Editing a minibinder against an HD domain-containing protein from Ancylobacter

Target sequence: MLAPPPILRHTRALTHPEGGRMTARPDIAALARRLHEGQFDKAGKPYVGHIERVVANLLNRWPDAGADEIDAAWLHDAIEDCGVTEQSLRALGVSGETCRIVAAVTRPAGSDYLDWIGTLARSGDRAVIRVKLADNEDNRAPERVAAWEDGPQRLATRYEPARRLLEAGLAACEGA

Starting binder, 65 residues: MKTYEDFKKKLKDKIDFLNPREKRIVKVFFEELREQGLSDEEIEELLEEQINDFKKRRREKRENR

Computed backbone of the complex, before any changes:
Amino acid sequence: MLAPPPILRHTRALTHPEGGRMTARPDIAALARRLHEGQFDKAGKPYVGHIERVVANLLNRWPDAGADEIDAAWLHDAIEDCGVTEQSLRALGVSGETCRIVAAVTRPAGSDYLDWIGTLARSGDRAVIRVKLADNEDNRAPERVAAWEDGPQRLATRYEPARRLLEAGLAACEGA
Amino acid sequence: MKTYEDFKKKLKDKIDFLNPREKRIVKVFFEELREQGLSDEEIEELLEEQINDFKKRRREKRENR
């Protein structure tokens, strides 16, 4: 599938159902890496490493994750960190379902973190909950928590309570 | 078809106030949108929207509690 020039390196066909243009759907992993290039986390590590670990967390726990879940994990901070809009993602050929998941896992400005997580947990939206849990797992990684100035406090007040809410929400999706 | 330098000239006053990372992201979006075959007008609109979002986010950070 892959070979050749930047976005067109991944070209397979001259027509594309979503866009009607003569370009291929973008390589989402490559796009995410380009968007986050030169970005660093609070510990001074390349931000793209966080993105890659979130994708790995998703697939390690859910090997059956669909393409939209995987793509959304790659792009989960693109709106927050890179100025991406849903319209821009669609224009780049990102599927509507991927865009929907990315928007859902982006916290609304001014919202309380755990209140927002609670709405996700109660949503019944398995894909959204899985992506957020994969992100949450990396935010609870011991080496990251230890490297942040307020890491233990953030773990105790945000990420561990969020994990519990999201896990309960996922169990409800699966148990009904 | 406009080059990225043409867009930079047209949007100079907006782009010049972006930090280096934001400028890089705008360039990445231009290149990706061009490869998707969007018109100059569509690209300009989307880039302006992204630039305005960067400005809005700075304002909201200052004003949020």
């Amino acid at each position: 599938m892959l070979a050749p020039p930047p976005i067109l390196r991944h070209t397979r066909a001259l027509t594309h159902p979503e866009g009607g243009r003569m370009t291929a759907r973008p390589d989402i992993a490559a796009l995410a890496r380009r968007l986050h290039e030169g970005q660093f986390d609070k510990a001074g590590k390349p931000y793209v490493g966080h993105i890659e670990r979130v994708v790995a967390n998703l697939l390690n726990r859910w090997p059956d994750a669909g393409a939209d879940e995987i793509d959304a994990a790659w792009l989960h901070d693109a709106i927050e960190d890179c100025g991406v809009t849903e319209q821009s993602l669609r224009a780049l050929g990102v599927s509507g379902e991927t865009c929907r998941i990315v928007a859902a896992v982006t916290r609304p400005a001014g919202s309380d973190y755990l209140d927002w997580i609670g709405t996700l947990a109660r949503s019944g939206d398995r894909a959204v909950i899985r992506v957020k849990l994969a992100d949450n797992e990396d935010n609870r990684a011991p080496e990251r928590v230890a490297a942040w100035e307020d890491g233990p406090q953030r773990l105790a007040t945000r990420y561990e309570p969020a994990r519990r809410l999201l896990e309960a929400g996922l169990a409800a999706c699966e148990g009904a | 078809m406009k080059t990225y330098e043409d867009f930079k000239k047209k949007l100079k006053d907006k782009i010049d106030f972006l930090n280096p990372r934001e400028k890089r992201i705008v360039k990445v979006f231009f290149e990706e949108l061009r490869e998707q075959g969007l018109s100059d007008e569509e690209i300009e609109e989307l880039l302006e929207e992204q630039i305005n979002d960067f400005k809005k986010r700075r304002r909201e950070k200052r004003e949020n509690r």

The site combines hydrophobic target residues (L31, L35, C82, V84, A91, L92) with polar ones (R34, E37, Q39, T85, Q87, S88) and accessible loop backbone around G83. The binder meets it mainly with its second and third helices. All structures and binding effects here are model predictions and should not be taken as experimental results. Every edit is to the binder, and each mutant is built from and compared with the reference, the leading design at that point.

1. What happens with F29Y, L38E and Q50E together? The mutant badly underperforms in silico, and the model cannot place it reliably. In the reference, binder F29 lies among target L35, V84, S88 and L92, L38 touches target R21, and Q50 grazes target G83 and S88. A hydroxyl in a mostly oily patch could be costly, as could the new negative charges, but their effects cannot be separated.

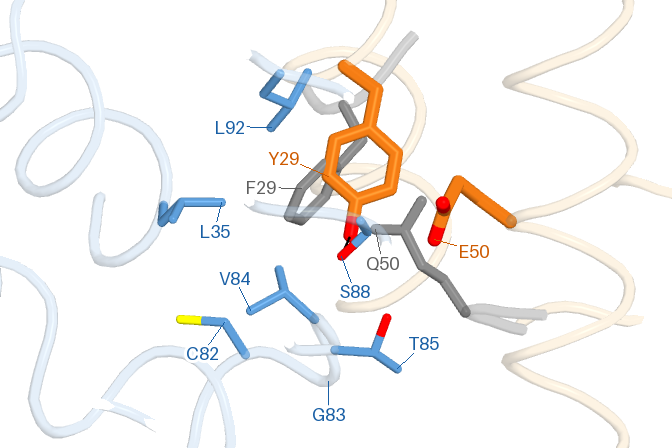
F29Y and Q50E near target L35, G83, V84, S88 and L92, with old side chains gray, new ones orange and target residues blue. Only one of the repeated predictions is pictured each time, with dashes for its possible hydrogen bonds; the text follows the consensus of the predictions, so the two can differ.

2. Does R21N make a difference? Predicted binding is about the same, so the reference stays. The arginine, in the binder's second helix, hydrogen-bonds to target Q39, whereas the shorter asparagine only brushes Q39 and D81. Other contacts come and go, including a new bond from binder R24 to the backbone of target L35. The Q39 bond appears dispensable.

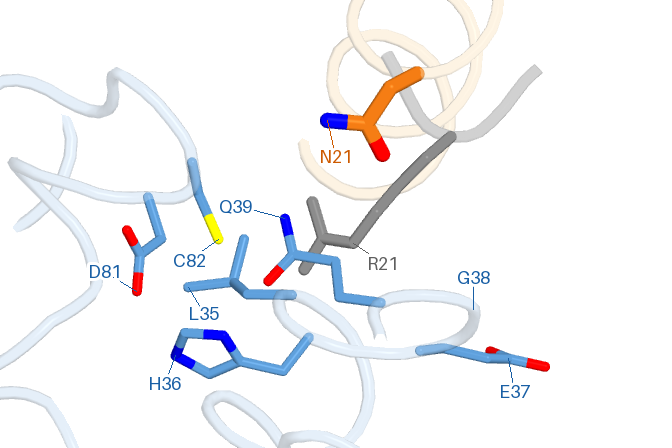
R21N beside target Q39, D81 and C82.

3. How does Q36E fare? The calculation has no real preference, and the edit is not kept. Binder Q36 hydrogen-bonds to the backbone of target A24 and L92. Glutamate, which lacks the amide donor, loses these bonds but still rests against L92. A new bond from binder Q50 to the target G83 backbone may compensate.

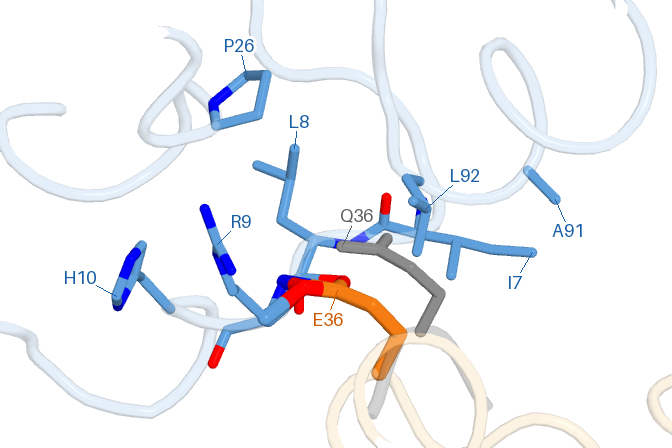
Q36E near target P26, A91 and L92.

4. What about R24K? The modelled interface is essentially as good as before, and the reference stands. Binder R24 has only a glancing contact with target E37 at this stage. Lysine keeps the positive charge and skims E37 and G38, so little changes locally. Elsewhere, binder Q50 gains bonds to the backbone of target G83 and T85, without any overall benefit.

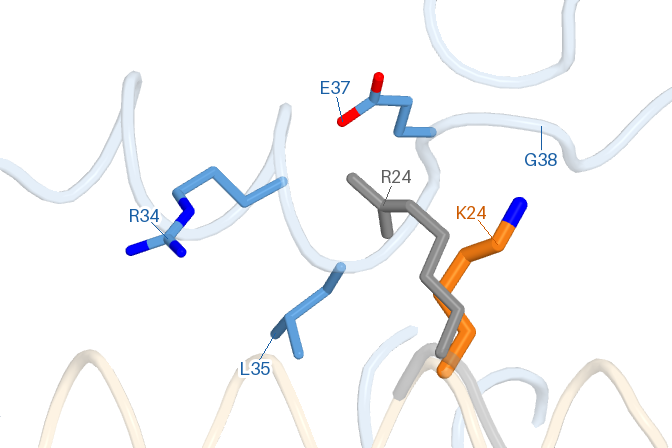
R24K next to target E37 and G38.

5. Where do E32K, L46F and E60I lead? This mutant is strongly disfavored by the calculation, which finds no dependable binding arrangement. Binder E32 forms a salt bridge with target R34, so lysine would exchange attraction for repulsion. Phenylalanine adds bulk where binder L46 meets target Q87 and S88, while E60 has no lasting contact. Either of the first two edits is a plausible culprit.

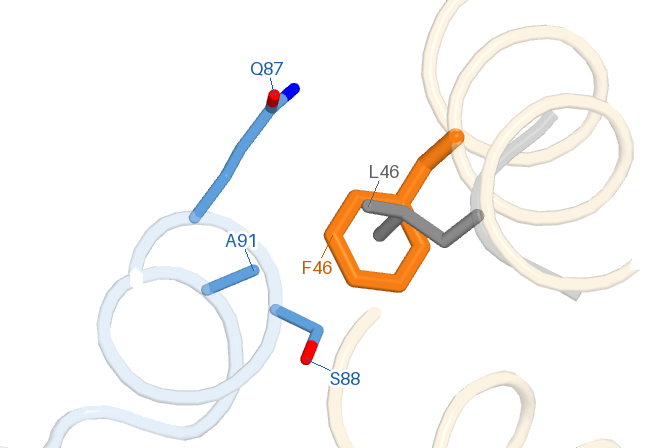
L46F facing target Q87, S88 and A91.

6. What comes of combining R21T, R24M and E49N? By the model, the mutant is far less likely to bind, and its position on the target is uncertain. It gives up the arginines near target Q39 and E37 and shortens the side chain lying against target T85. Each arginine could be replaced singly in mutants 2 and 4, so the cause may be their joint loss, these particular replacements or E49N.

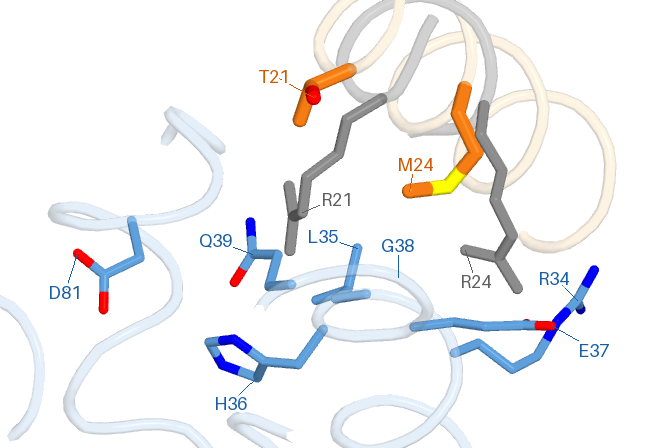
R21T and R24M near target E37, Q39 and D81.

7. How do E35D, F54W and R57L play out? They are predicted to diminish binding sharply, leaving no trustworthy model of the complex. Binder E35 has no regular target partner, but F54 rests on target C82 and G83, and R57 bonds to the backbone of target E80. Tryptophan may be too large for this loop surface, and a leucine side chain cannot donate a hydrogen bond. Neither explanation is tested alone.

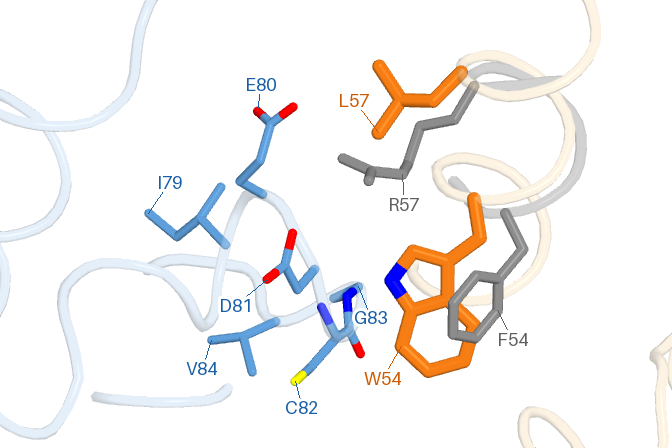
F54W and R57L near target E80, C82 and G83, with the mutant laid onto the earlier design's pose.

8. What is the effect of R21I, I25A and R57Q? The mutant plainly underperforms in silico, and it docks in an altered position. Binder I21 trades the bond to target Q39 for contact with C82, which the small A25 now only grazes. Binder Q57 lies against target T85 and no longer bonds to E80. A thinner hydrophobic face and a lost backbone bond could both contribute.

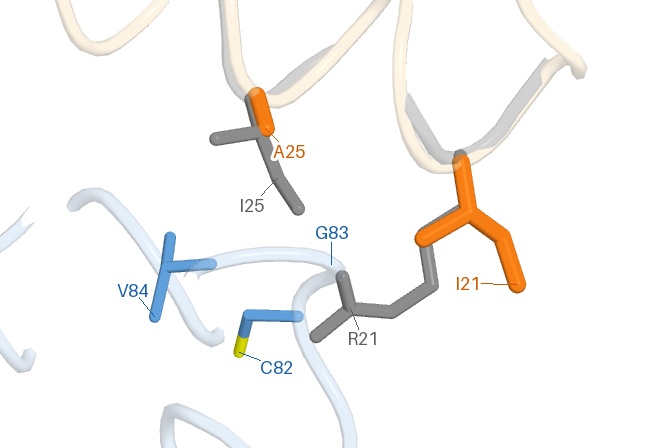
R21I and I25A beside target C82, G83 and V84, with the old binder laid onto the new pose.

9. And I25P with E49M and Q50E? The modelled interface deteriorates severely, to the point that no placement is credible. Binder I25 covers target C82 from within the second helix, where proline would remove a backbone hydrogen-bond donor and probably distort the helix. The other edits alter the third helix opposite target G83, T85 and S88, so proline cannot be assigned all the blame.

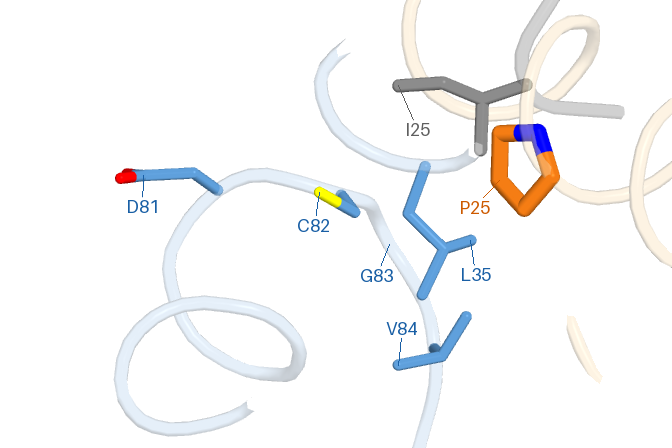
I25P near target L35, C82 and V84.

10. What does L46F do on its own? It makes the binder far less likely to bind, by the model, and no convincing complex emerges. Leucine fits against Q87 and S88 on a target helix, and a rigid aromatic ring probably needs more room than that surface offers. This edit alone could account for the result of mutant 5, which therefore says little about E32K or E60I.

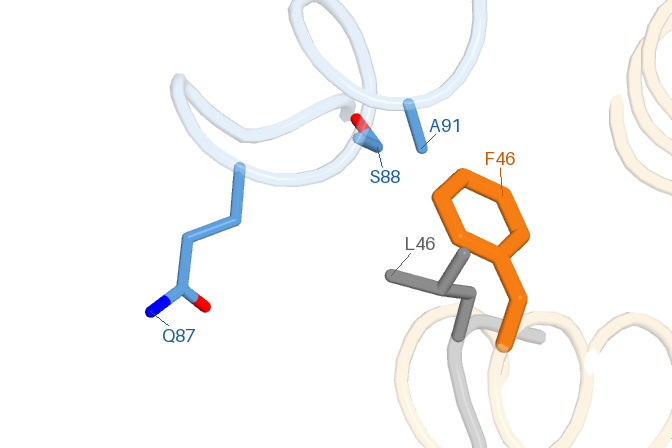
L46F opposite target Q87, S88 and A91.

11. How does the binder respond to E31A, Q50T and R57F? The calculation heavily disfavors the trio and cannot settle where the binder sits. Alanine removes the salt bridge from binder E31 to target R34, phenylalanine cannot reproduce the R57 bond to the target E80 backbone, and threonine shortens the reach toward target G83. Losing polar links on both helices at once may be too much.

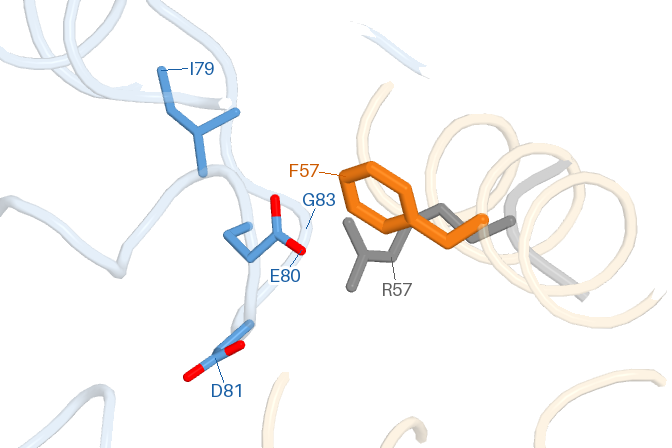
R57F near target I79, E80, D81 and G83.

12. What follows from F29I alone? It is predicted to boost binding greatly, and this mutant becomes the reference. Phenylalanine touches target L35, V84, S88 and L92, while isoleucine touches only V84. Its neighbors gain, however: binder I25 reaches target L35, L46 reaches target A91, and R24 bonds to the L35 backbone. A smaller hydrophobic side chain probably lets the helices seat better, even though it makes less contact itself.

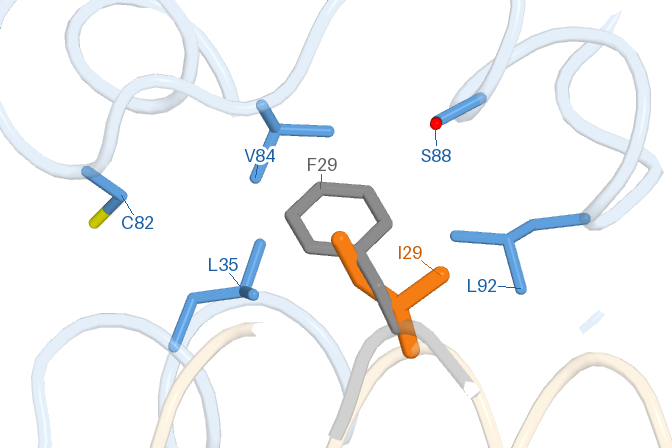
F29I among target L35, C82, V84, S88 and L92.

13. With I29 in place, what do V28R, E32D and Q50S bring? The modelled interface deteriorates greatly, and the binder moves on the target. Binder R28 gains a salt bridge to target E37 and a bond to the R34 backbone, but binder R24 loses its bonds to the backbone of R34, L35 and E37, perhaps displaced by the new arginine. Binder D32 keeps the bridge to target R34 but no longer touches L31. In this reference, binder Q50 bonds to target G83, T85 and S88 and leans on V84, whereas serine retains only the G83 bond. The new contacts apparently do not repay these losses.

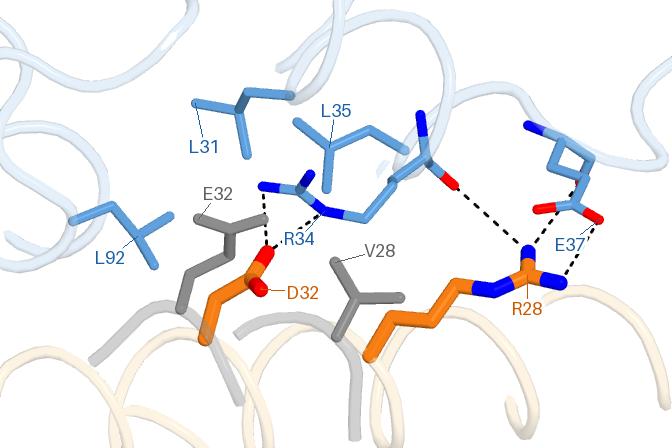
E32D and V28R near target L31, R34, E37 and L92.

14. Does E45A matter? Predicted binding hardly moves, and the reference is retained. Neither glutamate nor alanine at this third-helix position makes sustained contact with the target, and alanine suits a helix, so there is little to gain or lose.

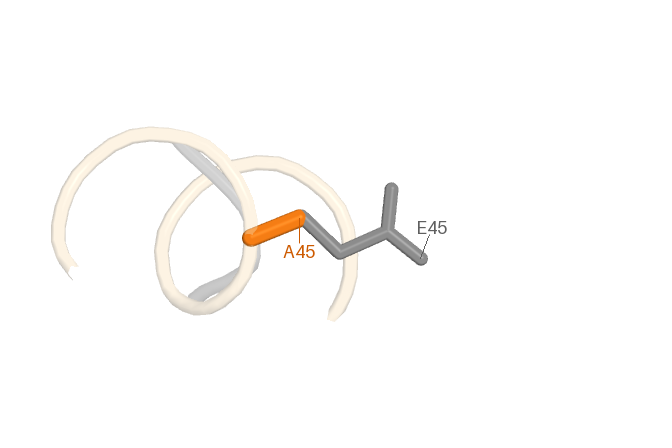
E45A, with no target residue close enough to be drawn.

15. What results from Q36G, E42D and N64E? The mutant is level with the reference in silico and is not adopted, although it sits somewhat differently. Glycine gives up the contacts of binder Q36 with target A24 and L92, while D42 finds a hydrogen bond to target H10. Binder position 64 skims target A109 and G110 either way. As with mutant 3, the Q36 bonds seem expendable, though gains and losses could be cancelling.

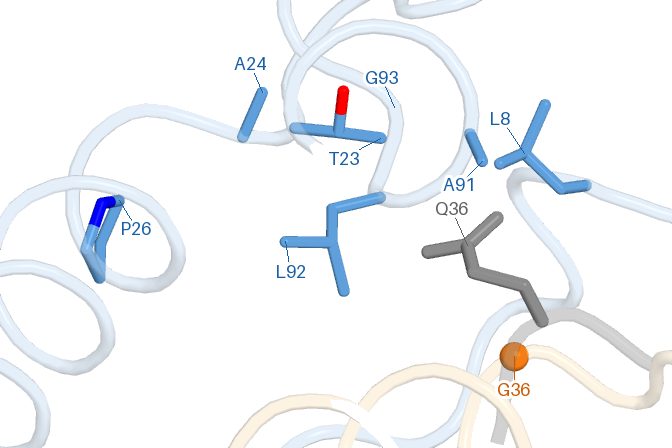
Q36G near target A24, P26 and L92.

16. How about R24Q? It is neither favored nor disfavored by the calculation, so the arginine stays. Binder R24 bonds to the backbone of target R34, L35 and E37, and glutamine keeps only the E37 bond. Binder R21 also picks up that backbone, and V28 reaches target L35, which may fill the gap. This suggests that the lost R24 bonds are not the whole explanation for mutant 13.

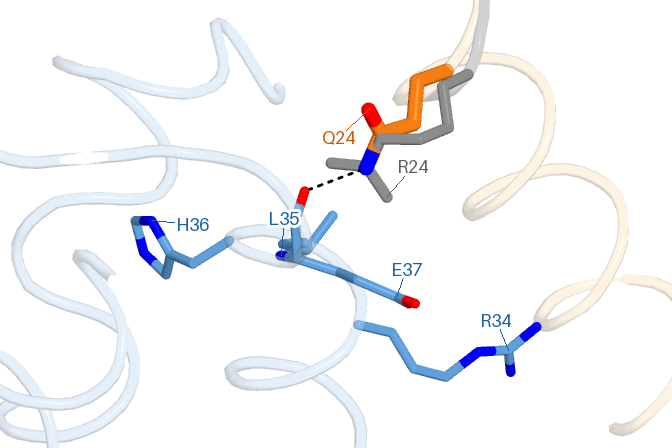
R24Q beside target R34, L35 and E37.

17. What do E32V, L38N and L46V do together? The mutant clearly outperforms the reference in silico and replaces it. Binder V32 gives up the salt bridge to target R34 but lies against R34 and L92, while binder E35 takes over the charge pairing. Binder V46 contacts target S88 and A91 in place of Q87 and A91, and I29 now reaches target L92. In the binder's loop, N38 loses the leucine's faint contact with target A91. Compact side chains may again allow a better fit, but no single edit can be credited.

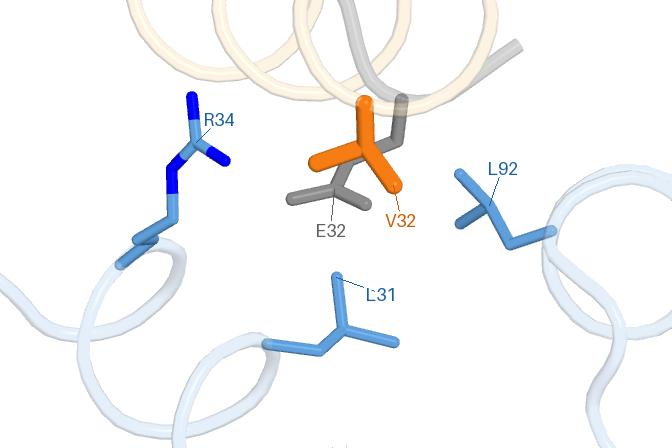
E32V near target L31, R34 and L92.

The best design overall is mutant 17, which carries F29I, E32V, L38N and L46V. It is predicted to bind far better than the starting binder, and the model is confident of its interface.

Final sequence: MKTYEDFKKKLKDKIDFLNPREKRIVKVIFEVLREQGNSDEEIEEVLEEQINDFKKRRREKRENR

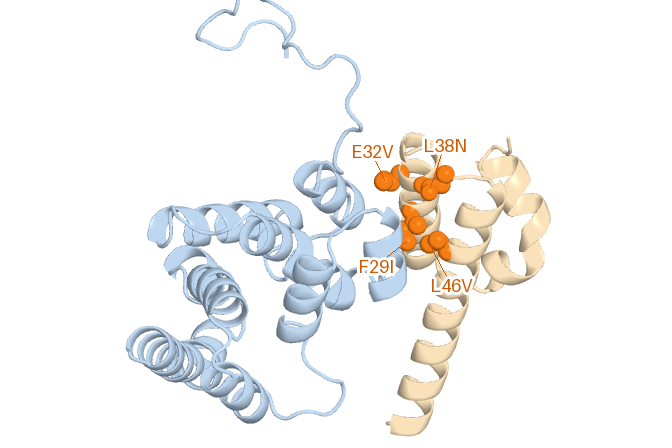
The whole final complex, with the target pale blue, the binder pale orange and the side chains that differ from the start as orange spheres.

The predictions favor a binder with a compact aliphatic face. Binder I25, V28, I29, V32, L33 and V46 together cover target L35, C82, S88, A91 and L92 and the side of R34. The firmest evidence comes from single edits: isoleucine is much preferred to phenylalanine at binder position 29, and leucine to phenylalanine at 46. Valine at 32 and 46 is supported only as part of a group.

Around that face, the favored design offers acidic side chains to target R34, through binder E31 and E35, and long hydrogen-bond donors to the target's loop backbone, through binder Q50 at G83 and T85 and binder R57 at I79. Every mutant altering binder I25, Q50 or R57 is disfavored, always alongside other edits, so keeping them is prudent rather than proven necessary. Binder positions 21, 24, 36 and 45 tolerate the single substitutions tried. The predictions argue against aromatic bulk at 29 and 46 and, less directly, against proline in the second helix or removing several polar contacts at once.